A tryptophan set in a loop, just after two glycines, is the landmark of this site on PBS lyase from Actinomycetes. The site also offers a tyrosine, several phenylalanines and histidines, and charged side chains of both signs.

Target sequence: MWEGLDAVDWAALKHNYGSAEDVPVLLQRCAGPDPEDAGHAAFELLNHLFHQGGWICSAVPATLPFLVRLAARPDVLVPSRRVVLELVSRLAAEAGQAADRFLDPGWQLAWEQALPNVLALLTDPVPEIRRDAQVT

The starting design is a 90-residue helical minibinder: SLEELERLLERFLREFPEFRPLRPLMERDMRRIERVYRENPGDLEAYFDAWREKHRELREEAEKAGIDPRRQPERLSEFNREFQRAILSA

Predicted complex (target, then binder):
Amino acid sequence: MWEGLDAVDWAALKHNYGSAEDVPVLLQRCAGPDPEDAGHAAFELLNHLFHQGGWICSAVPATLPFLVRLAARPDVLVPSRRVVLELVSRLAAEAGQAADRFLDPGWQLAWEQALPNVLALLTDPVPEIRRDAQVT
Amino acid sequence: SLEELERLLERFLREFPEFRPLRPLMERDMRRIERVYRENPGDLEAYFDAWREKHRELREEAEKAGIDPRRQPERLSEFNREFQRAILSA
């Protein structure tokens, strides 16, 4: 699940509040067994990467593959998987509305690479995940 | 335009009346972001950093006031997009 996480220079990437250096820890907490902590981490990721209003920041393309892996993991809590998938859906919608100059240049490739795995969620064993994937 | 920014801010405050005490902060931040954009043409990173400062300030002040600014993230993104459009059209 975390292959390549440490290869990303998160401190050089930006989210809504500044440096994305906190993103790897938030991702790992989303996969955690405590529903309250995992839920807080997923919600923090949503706020860090979404609600900036018409742009896709540089942290988003680097985070996207891990978000899709989290959403697909059967050992991750379903409510956490749902928030993470919601984030993926909202980022894709935002990218479709933003002017090209406000999209991080890595967005398109990251989305193209993630899309087969997002489509695979349409056949996930969990009904809520299948339903949410149809929105994406 | 600044007039459009004022109208959008009032519309935001009608939907989120709990933010009304923060109106002077929000108005100041929107005017600052417009100024950064106008005075730094072509420097999108300065523009994005001005937005990041606004997000940090608003989050901090809302928490002090007991307001959760992140309850409806999709609606917040819509208003921020409209504010951006107003800034870019000025």

None of these binders has been made or assayed, so every structure and every effect on binding is a prediction.

The binder engages mainly through its third and fourth helices. Helix 3 lies against target W55 and F102 and the target loop from K14 to Y17, while helix 4 reaches target F43, H51, R90 and E94. Each variant is built on the best design so far, the current lead, and compared with it.

R59M changes a binder arginine in helix 3 that rests against target Y17 and forms a salt bridge with target E44. The mutation is predicted to impair binding. No reliable pose emerges, so the methionine's contacts are unknown. Methionine is long and flexible but uncharged, which makes loss of the salt bridge a plausible cause.

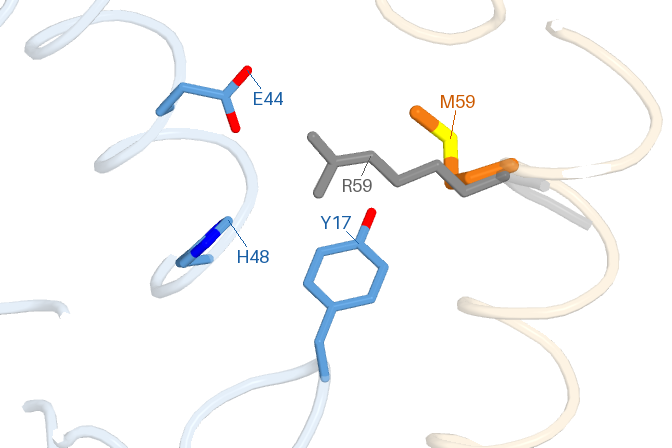
R59M with target Y17, E44 and H48, showing the old side chain in gray, the new one in orange and target residues in blue. Each close-up shows one of several predicted models, with close polar atoms joined by dashes; the discussion ignores those that don't recur across predictions.

R59Y puts an aromatic ring in place of the same arginine, beside target Y17 and E44. This too is predicted to impair binding, and the pose is again uncertain. Tyrosine can stack and hydrogen bond, but like methionine it has no positive charge. Together the variants suggest that pairing with target E44 matters here.

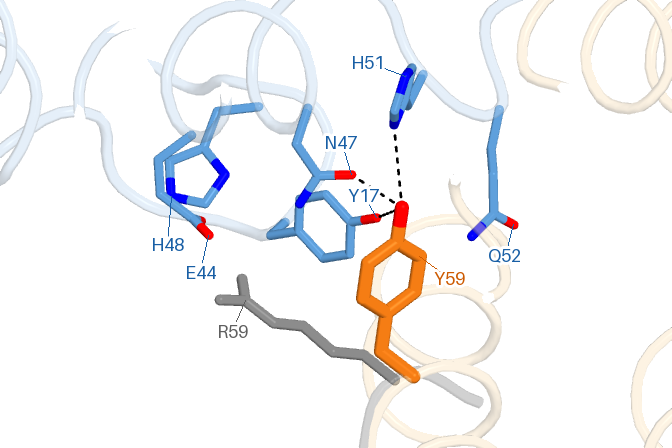
R59Y among target residues including Y17, E44, N47 and H48.

Y47V shortens a binder side chain in helix 3 that leans on target F102. The change is predicted to impair binding severely. The valine cannot be placed with confidence, but a small, branched side chain probably cannot cover the phenylalanine as a tyrosine ring does. Valine is also less suited to a helix.

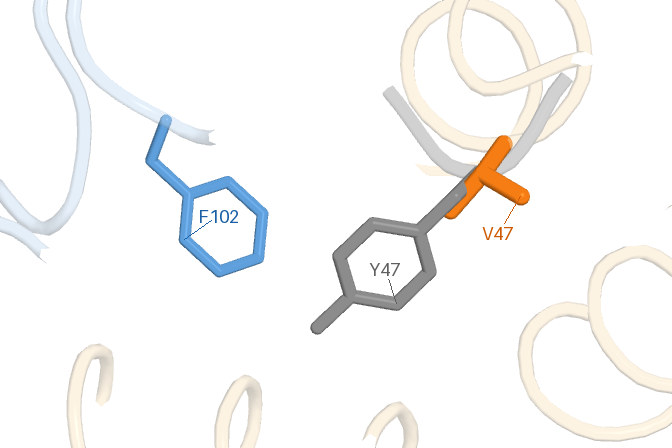
Y47V shown with target F102.

P73F replaces a proline in binder helix 4 that has no lasting contact with the target. It is predicted to improve binding greatly, and the variant becomes the current lead. The new ring nestles among target F43, L46, N47, F50, H51 and R90. Nearby, binder P69 meets target F43, and binder R70 pairs with target E86 while approaching the like-charged target R90. Binder E74 loses its salt bridge to that arginine. The likely gain comes from filling an unused, largely nonpolar pocket, though removing proline may also help the helix settle.

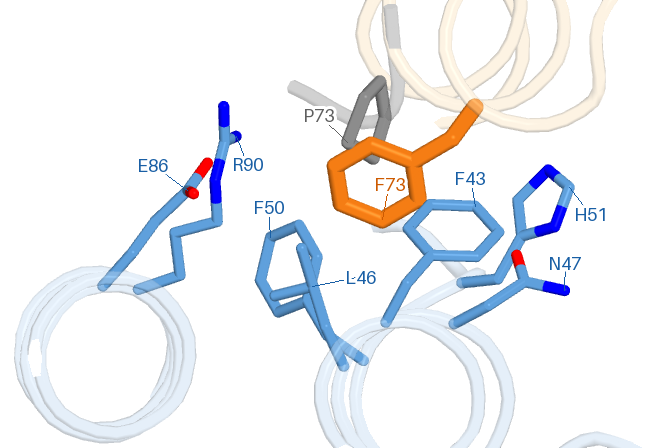
P73F with target F43, L46, N47, F50, H51 and R90.

F48N introduces a small polar side chain in helix 3, where the binder's phenylalanine touches target W55 and F102. Predicted binding is essentially unchanged, and the mutation is not kept. Asparagine retains only the W55 contact, while hydrogen bonds appear from binder H55 to target Q52 and from binder Q84 to the backbone of target G54. These may offset the lost packing, or the ring may contribute little.

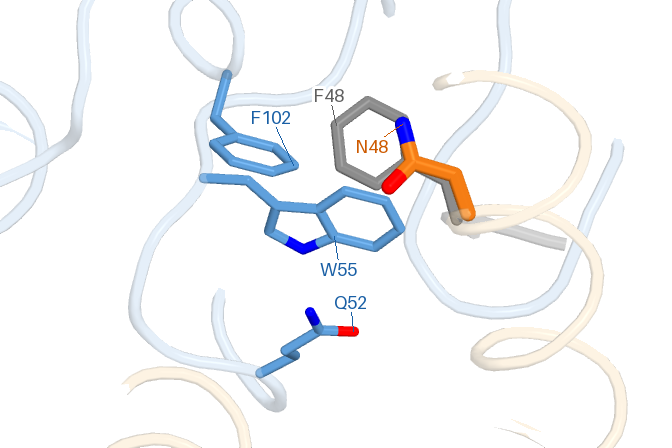
F48N alongside target Q52, W55 and F102.

R52K exchanges one positive residue for another in helix 3. The binder's arginine lies along target K14, N16 and Y17, despite sharing a charge with K14, and hydrogen bonds to the backbone of target H15. The swap is predicted to impair binding sharply. Lysine keeps only the unfavorable closeness to K14, and binder D49 loses its salt bridge to that residue, although binder R59 gains contact with target N47. Arginine's flat, hydrogen-bonding guanidinium group apparently fits this loop in a way that charge alone cannot.

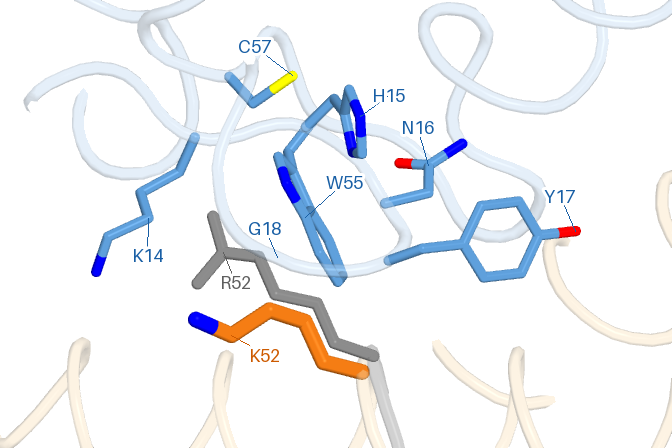
R52K with target K14, H15, N16, Y17 and G18.

F48L trades the binder ring that meets target W55 and F102 for a smaller aliphatic group. The prediction shows no appreciable change in binding, so the current lead stands. Leucine stays against W55, which binder Q84 now touches as well. As with asparagine, the contact from this position to target F102 seems dispensable.

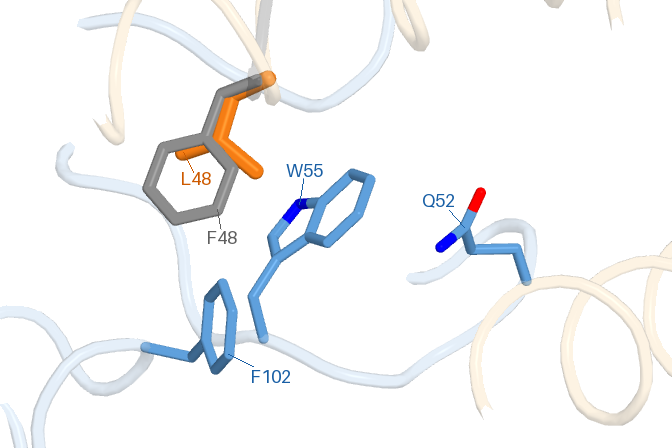
F48L alongside target Q52, W55 and F102.

R81E reverses the charge of a binder residue in helix 4 that forms a salt bridge with target E94. Binding is predicted to stay about the same, and arginine is retained. The glutamate sits near E94, where repulsion would be expected, so the contacts do not explain the result. Surrounding water may damp both the attraction and the repulsion.

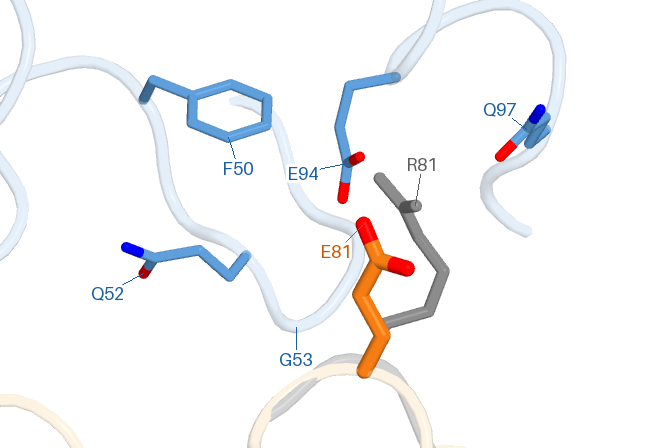
R81E with target Q52, G53, E94 and Q97.

L76I swaps isomers at a position in binder helix 4 that makes no consistent target contact. This leaves predicted binding much as it was, and leucine stays. Isoleucine only grazes target H51, presumably too lightly to matter.

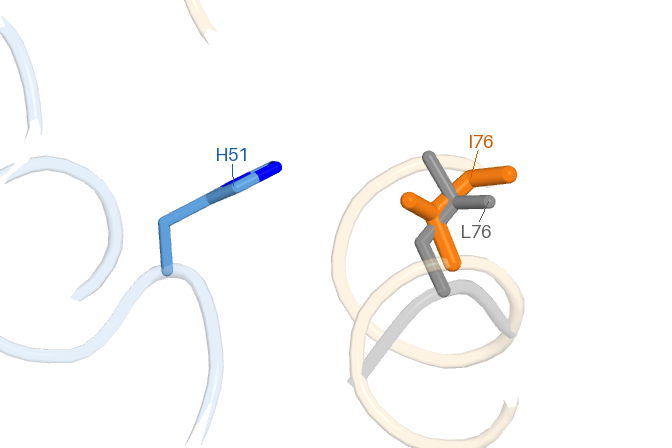
L76I shown with target H51.

R52H places an imidazole ring where the binder's arginine runs along target K14, N16 and Y17 and bonds to the H15 backbone. Histidine is predicted to impair binding. It preserves the hydrogen bond and the N16 contact, but no longer lies against K14 or Y17, and binder E45 loses its salt bridge to target K14. Taken with the lysine variant, this suggests that the loop calls for both arginine's reach and its planar polar tip.

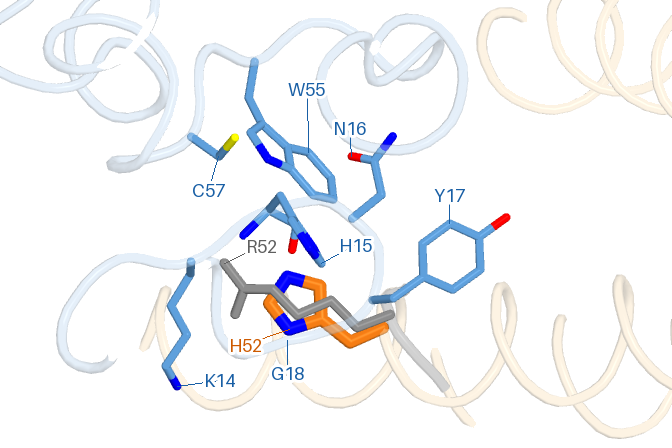
R52H with the target loop from K14 to G18.

L88H alters a binder leucine near the end of helix 4 that sits against target F102. The predicted effect on binding is negligible, and the mutation is not carried forward. Histidine touches the same ring, so this contact appears to tolerate some change in shape and polarity.

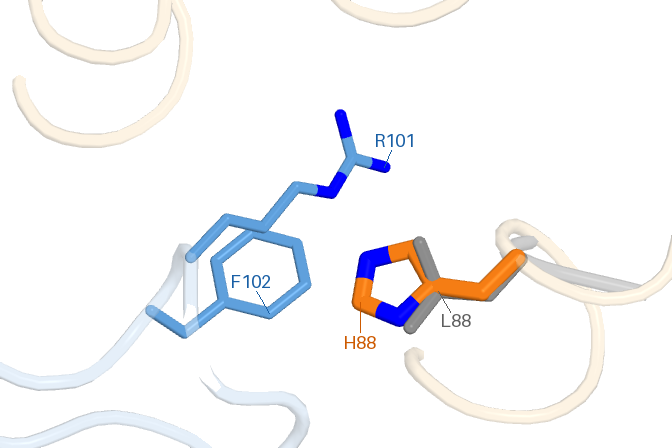
L88H beside target R101 and F102.

L76P puts proline into binder helix 4, replacing the leucine that lacks a steady target partner. The substitution is predicted to impair binding. Proline makes no stable contact either, but binder R70 loses its salt bridge with target E86, and both binder R70 and F73 draw away from target R90. Since isoleucine is tolerated here, the likely cause is the backbone: proline lacks the amide hydrogen a helix uses and may displace its neighbors.

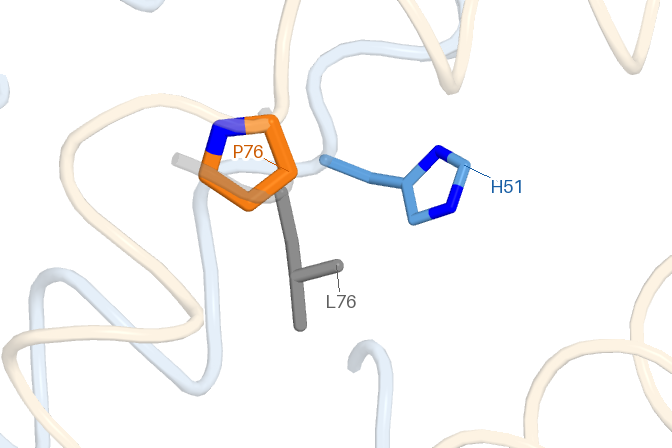
L76P shown with target H51.

S77Q lengthens a side chain in binder helix 4 that, in the current lead, only brushes target F50. Glutamine is predicted to improve binding, and the current lead becomes P73F+S77Q. The new residue lies against target Q52, as binder R81 now does too. Binder R70 leaves target E86 and R90 and hydrogen bonds to the backbone of target G39. The longer polar side chain probably spans a gap to the target loop that serine cannot, and the neighboring shifts may contribute.

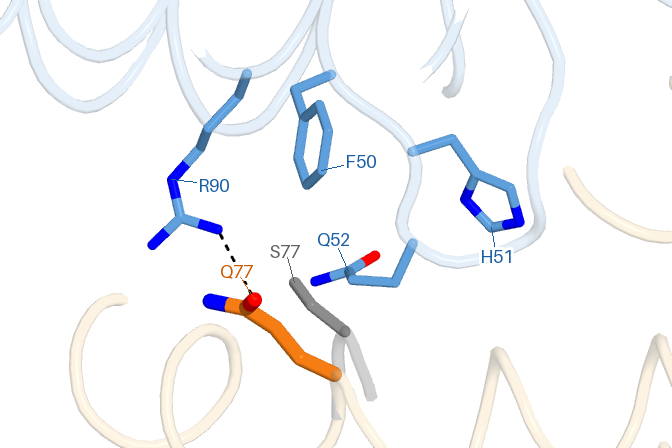
S77Q among target F50, H51, Q52 and R90.

H55N changes a binder histidine in helix 3 that contacts target N16, Y17 and H51 and hydrogen bonds to H51. Predicted binding holds roughly level, so histidine remains. Asparagine gives up target H51 but stays against Y17 and bonds to the backbone of N16. One polar contact seems to stand in for another.

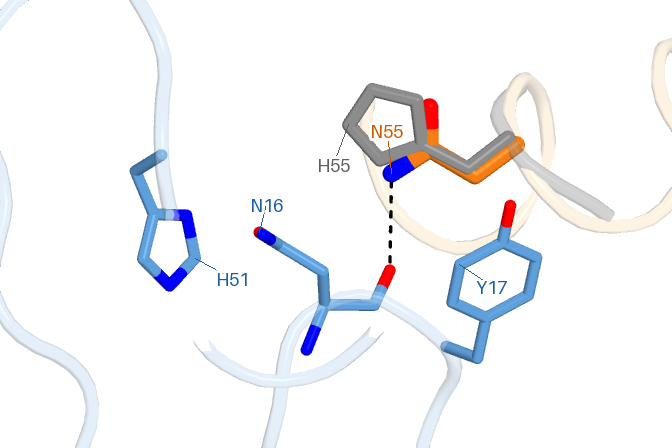
H55N with target N16, Y17 and H51.

F48L is now made on P73F+S77Q, where the binder's phenylalanine still touches target W55 and F102. In this setting it is predicted to improve binding, and it joins the current lead. Leucine again contacts only W55, and no other contacts change, so they do not account for the gain. Perhaps S77Q seats the binder in a way that suits the smaller side chain. A mutation that is neutral in one background can be useful in another.

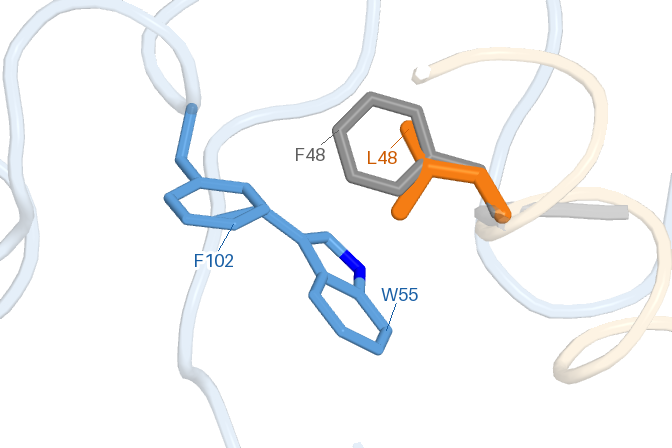
F48L beside target W55 and F102.

H55N is made on P73F+S77Q+F48L, in which the binder's histidine rests on target Y17 and H51 and hydrogen bonds to the latter. Here the mutation is predicted to impair binding and is set aside. Asparagine again touches target Y17 and bonds to the N16 backbone. Binder F73 gains contact with target F50, but binder R70 loses its bond to target G39 and binder R81 leaves target Q52. Both lost contacts arrived with S77Q, and their loss may be why the same exchange now carries a cost.

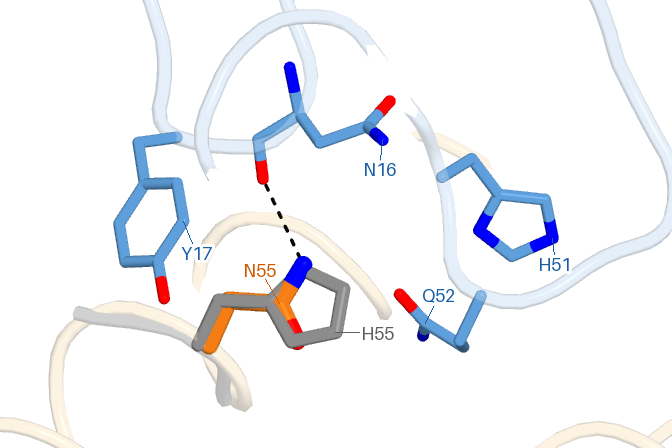
H55N with target N16, Y17, H51 and Q52.

The best design overall is F48L+P73F+S77Q. Its interface is modelled with confidence, and it is predicted to bind far better than the starting design.

Final sequence: SLEELERLLERFLREFPEFRPLRPLMERDMRRIERVYRENPGDLEAYLDAWREKHRELREEAEKAGIDPRRQFERLQEFNREFQRAILSA

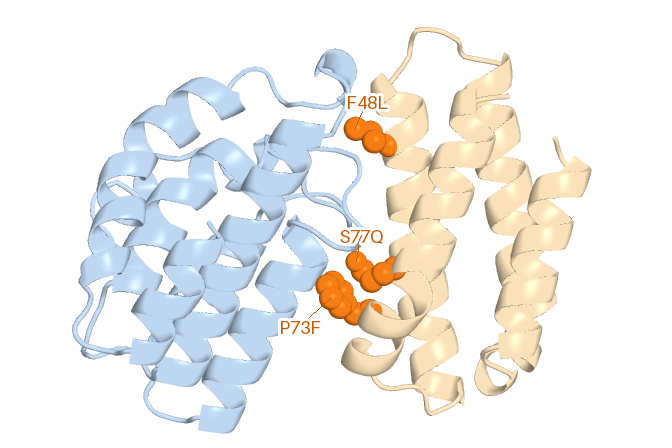
The whole final complex, with the target in pale blue, the binder in pale orange and the side chains of F48L, P73F and S77Q as orange spheres.

For this target, the predictions favor a binder that combines aromatic packing with polar side chains long enough to reach the loops. On binder helix 4, phenylalanine at position 73 gives the largest predicted gain, fitting against target F43, L46, N47 and H51. Glutamine suits position 77, where in the final model it touches target Q52 and hydrogen bonds to the H51 backbone. Binder R81 and Q84 continue that backbone bonding along target Q52 and G53.

On binder helix 3, the predictions favor tyrosine at 47 against target F102, arginine at 52 along the target loop from K14 to Y17, and arginine at 59 beside target Y17 and E44. Once the helix 4 mutations are present, leucine is preferred at 48 against target W55, and with it histidine at 55 against target H51. Binder positions 81 and 88 look more forgiving, though each was varied only once.

The changes to avoid are shrinking the ring at binder position 47 to valine, removing the charge at 59, substituting lysine or histidine for arginine at 52, and placing proline within the helix at 76. Mutations that look neutral deserve another look whenever the lead changes, because their predicted effect can shift in either direction.